# Antibody mutations against a pentapeptide repeat-containing protein

The target is a pentapeptide repeat-containing protein from Candidatus Handelsmanbacteria bacterium, possibly a single domain of it.

Target sequence: MANDGHLKILHDETDVWNRWREENAHVMPDLNSADVGGANFRNADLNGANLRLAELGGADFSYATWTDGSKCAQGAIGGCNGG

Starting antibody Fv, numbered sequentially along each chain: VH: EVQLLQSGAELVRPGALVKLSCKASGFSITEYKMHWVKQRPEQGLEWFGWIVARYDVTIYDPKFQGKASITADTSSNTAYLQLSSLTSEDTAVYYCAGGKLREAAMAYWGQGTSVTVSS VL: DVLMTQTPLSLPVSLGDQASISCRSSQSLLDGYGDTKLEWYLQKPGQSPKLLIYKVSNRASGVPDRFSGSGSGTDFTLKISRVEAEDLGVYYCFQSNDSPYTFGGGTKLEIK

Predicted starting complex, target first:
């Protein structure tokens, strides 16, 4: 189950999420099983986040930092395409 | 009635430290992004940074990081701006402003606090 | 940093005229939520700035409908259909999409 607090920060604004990630780098975000389909997470820092079983269909991850630390390309929809 | 009430004018010497306050009424600062904006005499507006008090996260314009410290006290519904190592370049009016997340950045503004750094 | 370029720097008008102020950003202001984070503020002499327009075209509460905003991409316009004396002051465009947030240089609306 996703951590409700983490999910709320992520849905607020990516600026707020990214800054929270910088200030709380030791925390592993838990978005397990979250339904974020169609959401727009451009530029979001998802490094180290748990997205296991999450619904990602249609979500925009352009320029995001993926869970393994890799950068997503422009047009990364439903997941990160590496480049 | 929404209001942002800022602390009074400051006359300080170079090298001093000053802490400005911005008390909100009519809304909770935990629901807002609170900003600070600088305006030097007869010049334009410069954004300093914001704080989201709910999560205690801040962002600064890199030009002012180390100069400025933005904090908030949710129990008193007050945001603060601390300026350190003051120089004549810090002589300005400092505004606080607030807006809800994902809406207008600065829907409400304080009256401004004049800081004069006199050698 | 996102550069916000306003034109003109000074805009002399007669009361009742239409006024038009341009703002250009050095990059797109479209956020991840589909909103373009372009705002307009008015600072009257001796006063704090006041929000006029947010998300390109949404008027803030209490702002008369003679104010309108438009634009897309990197080009934005604020129009005043009939300038009144209370509209005089300095207008700033502002982007709240990328940190650091940045203001345009300002446009002074003044009587001819």
């Amino acid at each position: 189950m996703a951590n409700d607090g983490h999910l709320k920060i992520l849905h607020d604004e990516t600026d707020v999420w990214n800054r929270w990630r910088e200030e709380n780098a030791h925390v592993m975000p838990d978005l397990n099983s979250a339904d974020v389909g169609g959401a727009n997470f451009r530029n979001a820092d998802l490094n180290g986040a748990n997205l296991r079983l999450a619904e990602l269909g249609g979500a925009d991850f352009s320029y995001a930092t993926w869970t393994d630390g890799s950068k997503c390309a422009q047009g990364a929809i439903g997941g990160c395409n590496g480049g | 009635e929404v209001q942002l009430l800022q602390s009074g004018a400051e006359l300080v010497r170079p090298g001093a430290l000053v802490k400005l306050s911005c008390k909100a009424s009519g809304f909770s600062i935990t629901e807002y992004k609170m900003h600070w904006v600088k305006q030097r005499p007869e010049q334009g507006l410069e954004w300093f940074g914001w704080i989201v008090a709910r999560y205690d996260v801040t962002i600064y314009d890199p030009k002012f990081q180390g100069k400025a410290s933005i904090t908030a006290d949710t129990s008193s519904n007050t945001a603060y701006l601390q300026l350190s190592s003051l120089t004549s370049e810090d002589t300005a009016v400092y505004y606080c402003a607030g807006g809800k997340l994902r809406e207008a950045a600065m829907a409400y503004w304080g009256q401004g606090t004049s800081v004069t750094v006199s050698s | 940093d996102v550069l916000m370029t306003q034109t003109p720097l000074s805009l002399p008008v007669s009361l009742g005229d239409q006024a038009s102020i341009s703002c250009r950003s050095s990059q797109s202001l479209l956020d991840g939520y589909g909103d373009t984070k372009l705002e307009w503020y008015l600072q009257k002499p001796g006063q704090s700035p006041k929000l006029l327009i947010y998300k390109v075209s949404n008027r803030a509460s209490g702002v008369p409908d003679r104010f309108s905003g438009s634009g897309s991409g990197t080009d934005f316009t604020l129009k005043i259909s009939r300038v009144e004396a209370e509209d005089l002051g300095v207008y700033y465009c502002f982007q709240s999409n990328d940190s650091p947030y940045t203001f345009g240089g300002g446009t002074k609306l003044e009587i001819k």

Every structure and outcome here is a computed prediction, and no affinity has been measured.

## CDR-H2, CDR-H3 and CDR-L1

Q: VH Y55, in CDR-H2, packs against target I9, D12 and V16 and hydrogen-bonds to D12. With the starting design as the reference, is VH Y55->I likely to hurt the interaction?

A: No, it is predicted to help, and this candidate becomes the reference. VH I55 gives up the hydrogen bond and rests on target I9 and W20, while VH V52 gains contact with V16. A branched aliphatic side chain probably suits this hydrophobic helical surface better than tyrosine.

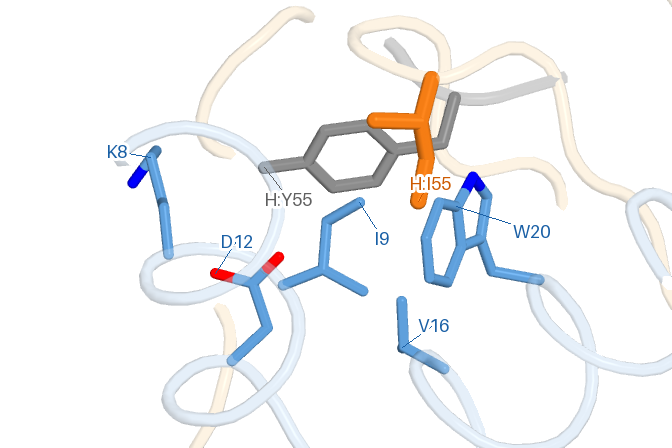
VH Y55->I beside target I9, D12, V16 and W20, with the old side chain gray, the new one orange and target residues blue. Each close-up shows one of several predicted models, with close polar atoms joined by dashes; the text counts only contacts that most of the models share.

Q: VH L101, in CDR-H3, lies against target D12 and E13. VL G32, in CDR-L1, only grazes target N40 and R42. After VH L101->F and VL G32->Q together, does binding go down?

A: No, predicted binding rises greatly, and both mutations join the reference. VH F101 adds contact with target V16. VL Q32 hydrogen-bonds to target T14, N40, N43 and the R42 backbone, and VL Y33 gains a bond to the T14 backbone. Two polar contacts with target D15 disappear, as does VH W50's contact with V16. The larger ring and the new hydrogen bonds plausibly outweigh those losses, but neither mutation can claim the credit alone.

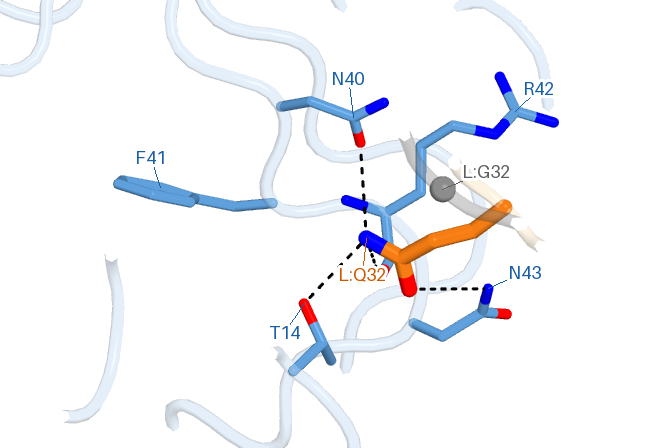
VL G32->Q with target T14, N40, F41, R42 and N43.

## Around target K8, D15 and R19

Q: VH E31, in CDR-H1, forms a salt bridge with target K8. VH T58, in CDR-H2, bonds through its backbone to target R19. Would you keep or drop a candidate with VH E31->K and VH T58->I?

A: Drop it; predicted binding suffers. VH K31 finds no steady partner, while VH I58 keeps the backbone bond. Losing the salt bridge is a plausible cause, though the isoleucine may also contribute.

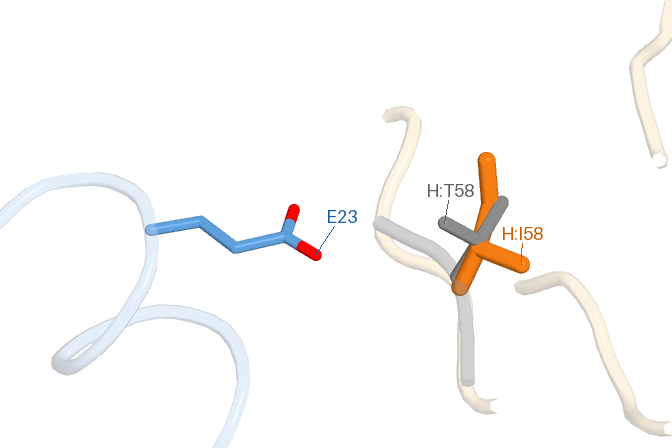
VH T58->I near target E23.

Q: True or false: VH E31->D, which shortens the acid paired with target K8, would outperform the reference.

A: False, the two are predicted to roughly tie, so VH E31 stays. Aspartate still forms the salt bridge, suggesting that either acid can reach the flexible lysine.

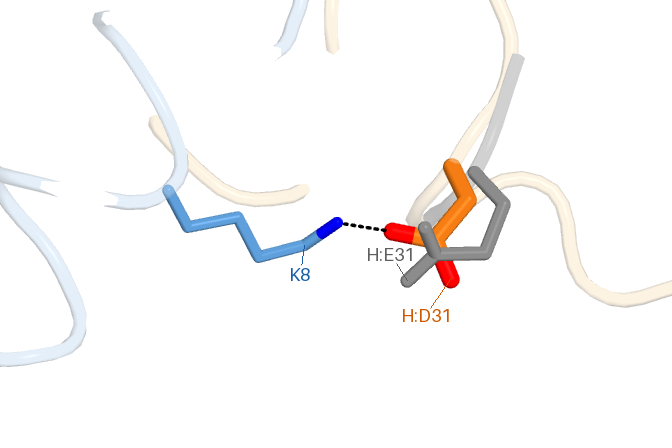
VH E31->D with target K8.

Q: VL N97, in CDR-L3, just brushes target D15. Would you expect VL N97->D to help the antibody engage?

A: No, modelled engagement is about the same, and the reference stands. VL D97 remains just as marginal, and VH W50 picks up contact with target V16. The position is probably too peripheral for the added charge to matter.

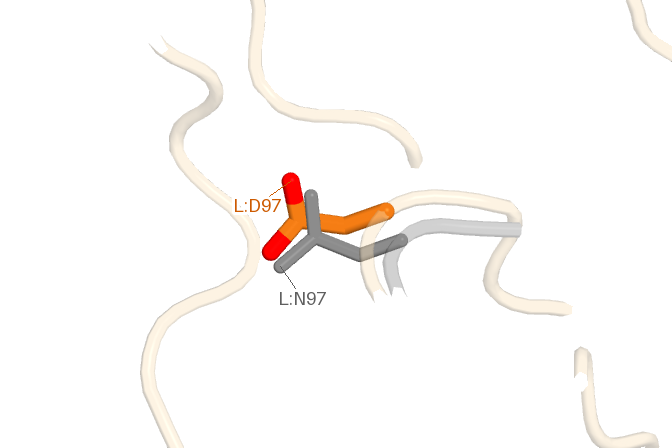
VL N97->D, with no target residue close enough to be drawn.

## The heavy chain against the target's helices and E13

Q: VH V57, in CDR-H2, sits against target R19, W20 and E23. Could you tell me whether VH V57->M is likely to hurt the interaction?

A: Yes, it is predicted to hurt badly, so valine stays. Methionine touches target V16, R19 and W20 but loses E23, and VH W50 and VH T58 both lose their contacts with R19. The longer side chain seems to disturb how its neighbors meet the helix.

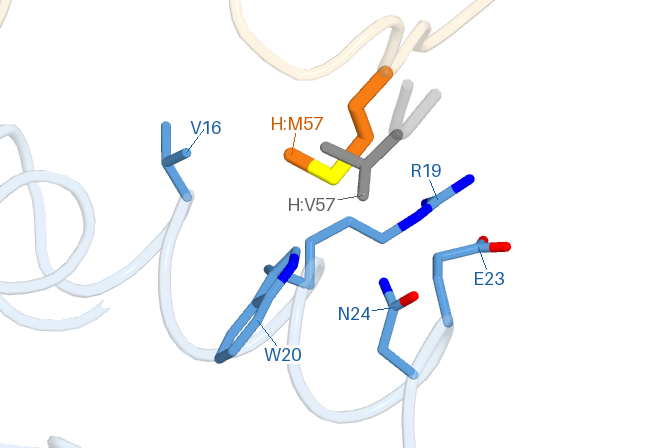
VH V57->M among target V16, R19, W20, E23 and N24.

Q: VH F101 covers target D12, E13 and V16. After VH F101->D, does binding go down?

A: Yes, predicted binding falls sharply, and the candidate is discarded. It has no reliable pose from which to read contacts. The likely problem is that a small acid replaces a broad nonpolar ring beside two acidic target residues.

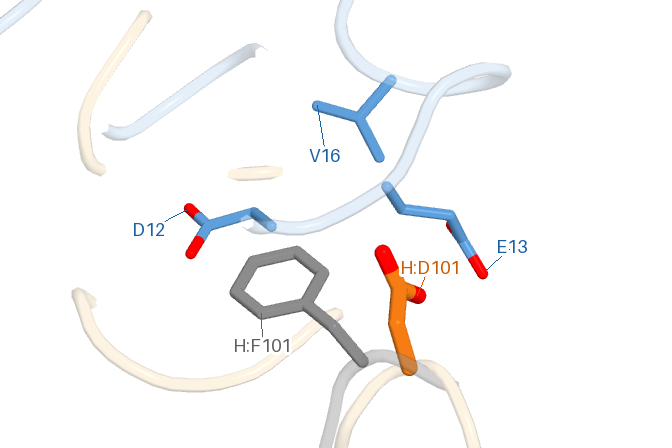
VH F101->D laid onto the reference's pose, with target D12, E13 and V16.

Q: VH T58 holds target R19 through a backbone hydrogen bond. Would you keep or drop VH T58->D?

A: Drop it; binding is predicted to weaken. Aspartate preserves the backbone bond and even adds a salt bridge with target R19, so the contacts do not explain the loss. An extra salt bridge is no guarantee of a better design.

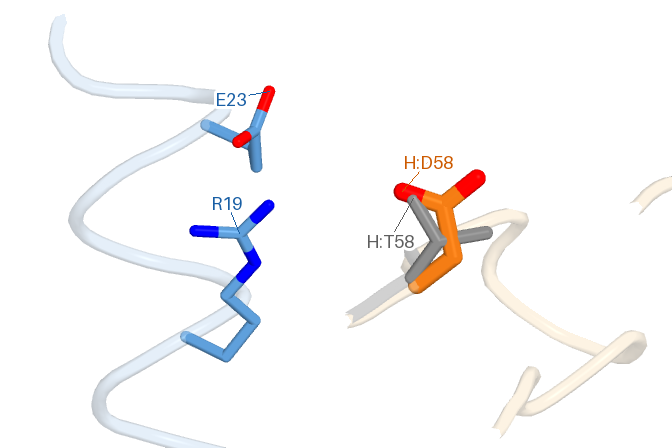
VH T58->D with target R19 and E23.

Q: True or false: VH V57->D, replacing the valine that rests on target R19, W20 and E23, would outperform the reference.

A: False, it is predicted to underperform by a wide margin and is set aside. Aspartate still touches target R19 and W20 but brings its negative charge close to E23, which probably repels it. Taken with the methionine result, this suggests the site needs a side chain that is both compact and nonpolar.

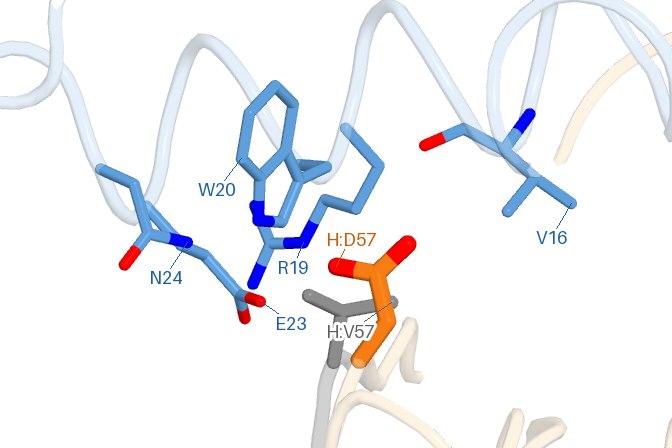
VH V57->D among target V16, R19, W20, E23 and N24.

Q: VH K33, in CDR-H1, forms a salt bridge with target E13. Would you expect VH K33->D to help engagement?

A: No, it is predicted to hinder it severely, so lysine stays. The complex cannot be modelled with confidence. Reversing the charge presumably removes an attraction to target E13 and may add repulsion.

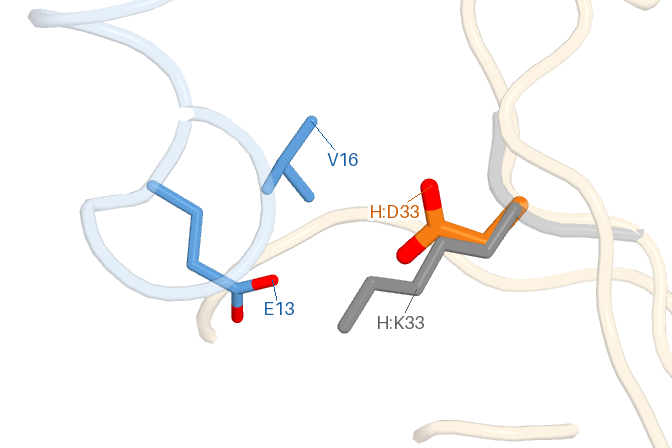
VH K33->D laid onto the reference's pose, with target E13 and V16.

Q: Is VH K33->V, which puts a neutral side chain in place of the lysine paired with target E13, likely to hurt the interaction?

A: Yes, the predicted harm is again large, and the reference is unchanged. This candidate also lacks a trustworthy pose. Since valine brings no repelling charge, losing the lysine itself seems enough to explain both results.

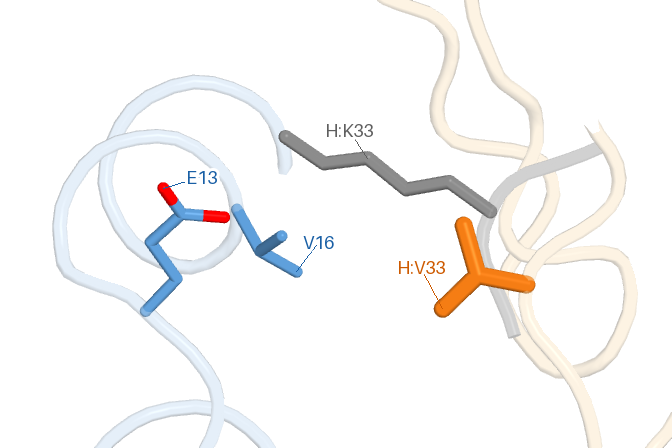
VH K33->V with target E13 and V16.

## CDR-L1 and the heavy-chain loops

Q: VL Y33, in CDR-L1, hydrogen-bonds to the side chain and backbone of target T14 and leans on N40. After VL Y33->K, does binding go down?

A: Yes, it drops steeply in the prediction, so tyrosine stays. Lysine only skims target T14 and G37, and neighboring VL Q32 loses hydrogen bonds to T14 and N40. New heavy-chain contacts with target D15 and V16 do not compensate. The tyrosine probably both grips the target and helps position VL Q32.

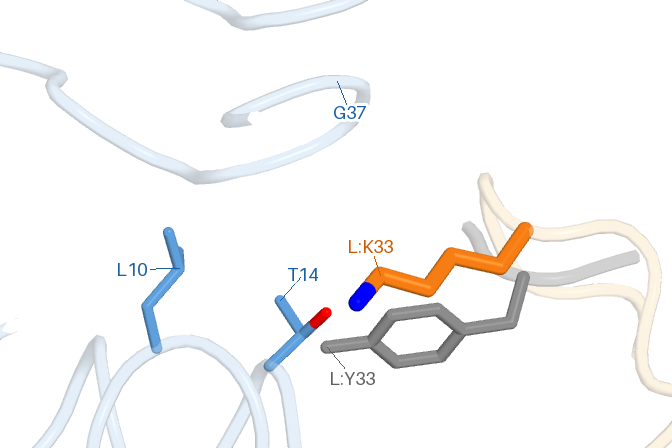
VL Y33->K with target L10, T14 and G37, the reference laid onto the new pose.

Q: In CDR-H2, VH V52 touches target V16 and VH I59 touches target R19. Would you keep or drop a candidate with VH V52->W and VH I59->E?

A: Drop it; predicted binding suffers greatly. The pose shifts, with VH W52 lying on target G5, K8 and I9, and VH E59 touching V16 and forming a salt bridge with R19. VH K33 trades target E13 for D12, while VH W50 loses R19 and VH R54 loses K8. The tryptophan's bulk may force the shift, but the two mutations are not tested separately.

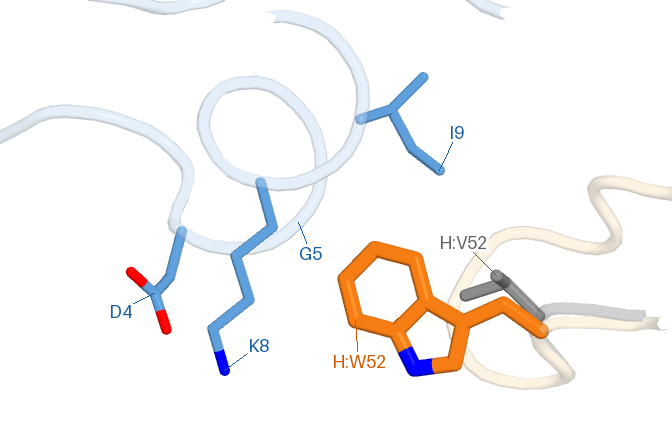
VH V52->W with target D4, G5, K8 and I9, the reference laid onto the new pose.

Q: VH T58 makes its backbone bond to target R19, and VL Q32 bonds to target T14, N40, R42 and N43. True or false: VH T58->W with VL Q32->N would outperform the reference.

A: False, it is predicted to underperform and is not carried forward. VH W58 keeps the backbone bond. VL N32 retains most of the network but loses one hydrogen bond to target N40 and the packing against T14, while the heavy chain gains contacts with D15 and V16. Shorter reach may be the cost, though VH T58->D shows that changing the threonine can hurt by itself.

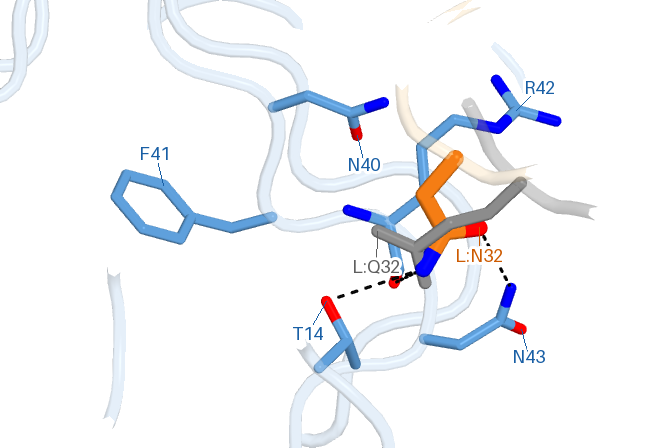
VL Q32->N with target T14, N40, F41, R42 and N43.

Q: In CDR-H3, VH F101 packs against target D12, E13 and V16, and VH R102 hydrogen-bonds to the backbone of target H11 and D12. Would you expect VH F101->L with VH R102->K to help engagement?

A: No, modelled engagement is much poorer, so the reference stands. Leucine touches only target D12. Lysine packs against D12 and bonds to E13 through its own backbone, but arginine's two bonds are gone. VL Y33 also loses contacts with target T14 and N40. These conservative swaps probably sacrifice both ring surface and arginine's multiple hydrogen-bond donors, in unknown shares.

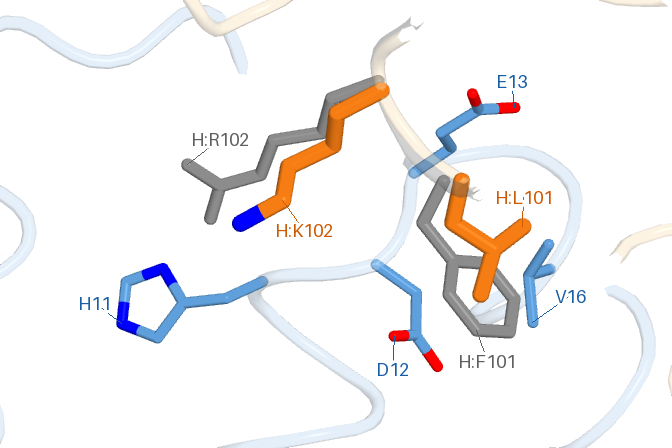
VH F101->L and VH R102->K with target H11, D12, E13 and V16, the reference laid onto the new pose.

Q: VH F101 lies over target D12, E13 and V16, and VL Q32 links target T14 to the loop from N40 to N43. Is VH F101->N with VL Q32->E likely to hurt the interaction?

A: Yes, it is predicted to hurt greatly, and the candidate is dropped. No dependable pose emerges. Asparagine lacks the ring's nonpolar surface, and glutamate cannot donate hydrogen bonds as glutamine's amide does, so either could be responsible.

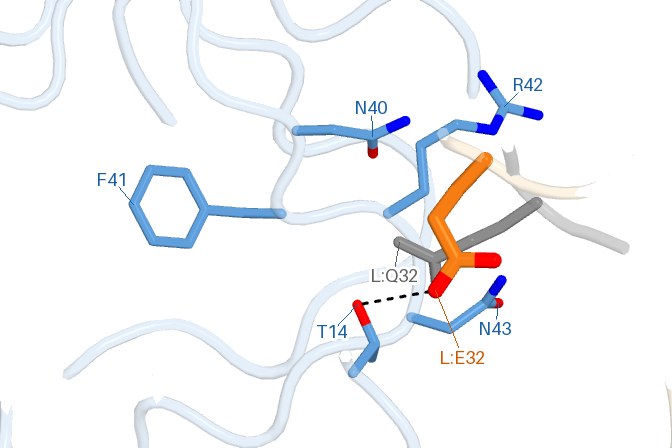
VL Q32->E with target T14, N40, F41, R42 and N43.

Q: VL Q32 and VL Y33 both hold target T14 and N40, and the glutamine also reaches R42 and N43. After VL Q32->S and VL Y33->N, does binding go down?

A: Yes, predicted binding falls a long way, and the reference is retained. Serine only packs against target R42, and asparagine bonds only to N40. Contacts gained elsewhere with target D15 and V16 do not rescue the candidate. The shorter side chains probably cannot span the gap between T14 and the loop.

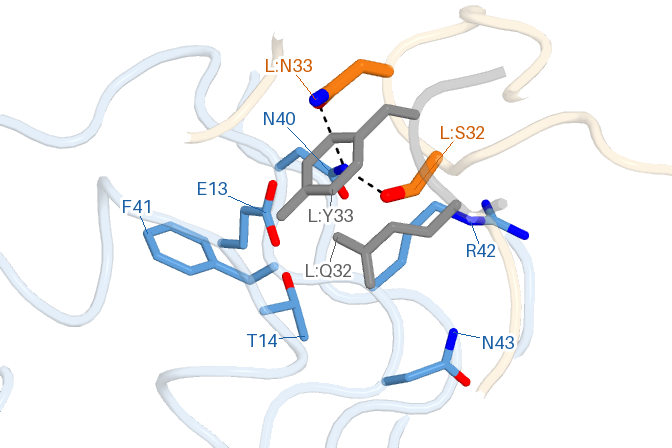
VL Q32->S and VL Y33->N with target E13, T14, N40, F41, R42 and N43.

## What this target wants from a binder

The best design carries VH Y55->I, VH L101->F and VL G32->Q. It is predicted to bind far better than the starting design, although its modelled interface is only moderately confident.

Final sequence: VH: EVQLLQSGAELVRPGALVKLSCKASGFSITEYKMHWVKQRPEQGLEWFGWIVARIDVTIYDPKFQGKASITADTSSNTAYLQLSSLTSEDTAVYYCAGGKFREAAMAYWGQGTSVTVSS VL: DVLMTQTPLSLPVSLGDQASISCRSSQSLLDQYGDTKLEWYLQKPGQSPKLLIYKVSNRASGVPDRFSGSGSGTDFTLKISRVEAEDLGVYYCFQSNDSPYTFGGGTKLEIK

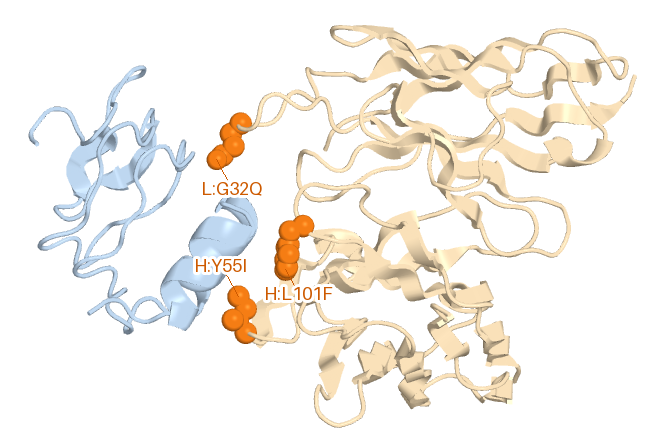
The final complex, with the target pale blue, the binder pale orange and the side chains that differ from the start as orange spheres.

Against the helical surface formed by target I9, V16, R19 and W20, the predictions favor branched nonpolar side chains: isoleucine at VH 55 and valine at VH 57, supported by VH V52 and VH I59. Threonine remains the choice at VH 58, for reasons the contacts leave unclear.

Around target H11, D12 and E13, they favor lysine at VH 33, an aromatic ring at VH 101 and arginine at VH 102, though the arginine is never changed alone. Either acid at VH 31 can pair with target K8. At target T14 and the loop from N40 to N43, they favor long hydrogen-bonding side chains, glutamine at VL 32 and tyrosine at VL 33.

The predictions argue against acids at VH 33, 57, 58 and 101, extra length at VH 57, shortening the CDR-L1 pair and, less certainly, bulk at VH 52. New salt bridges to target D15 or R19 do not appear to make up for disturbing these positions.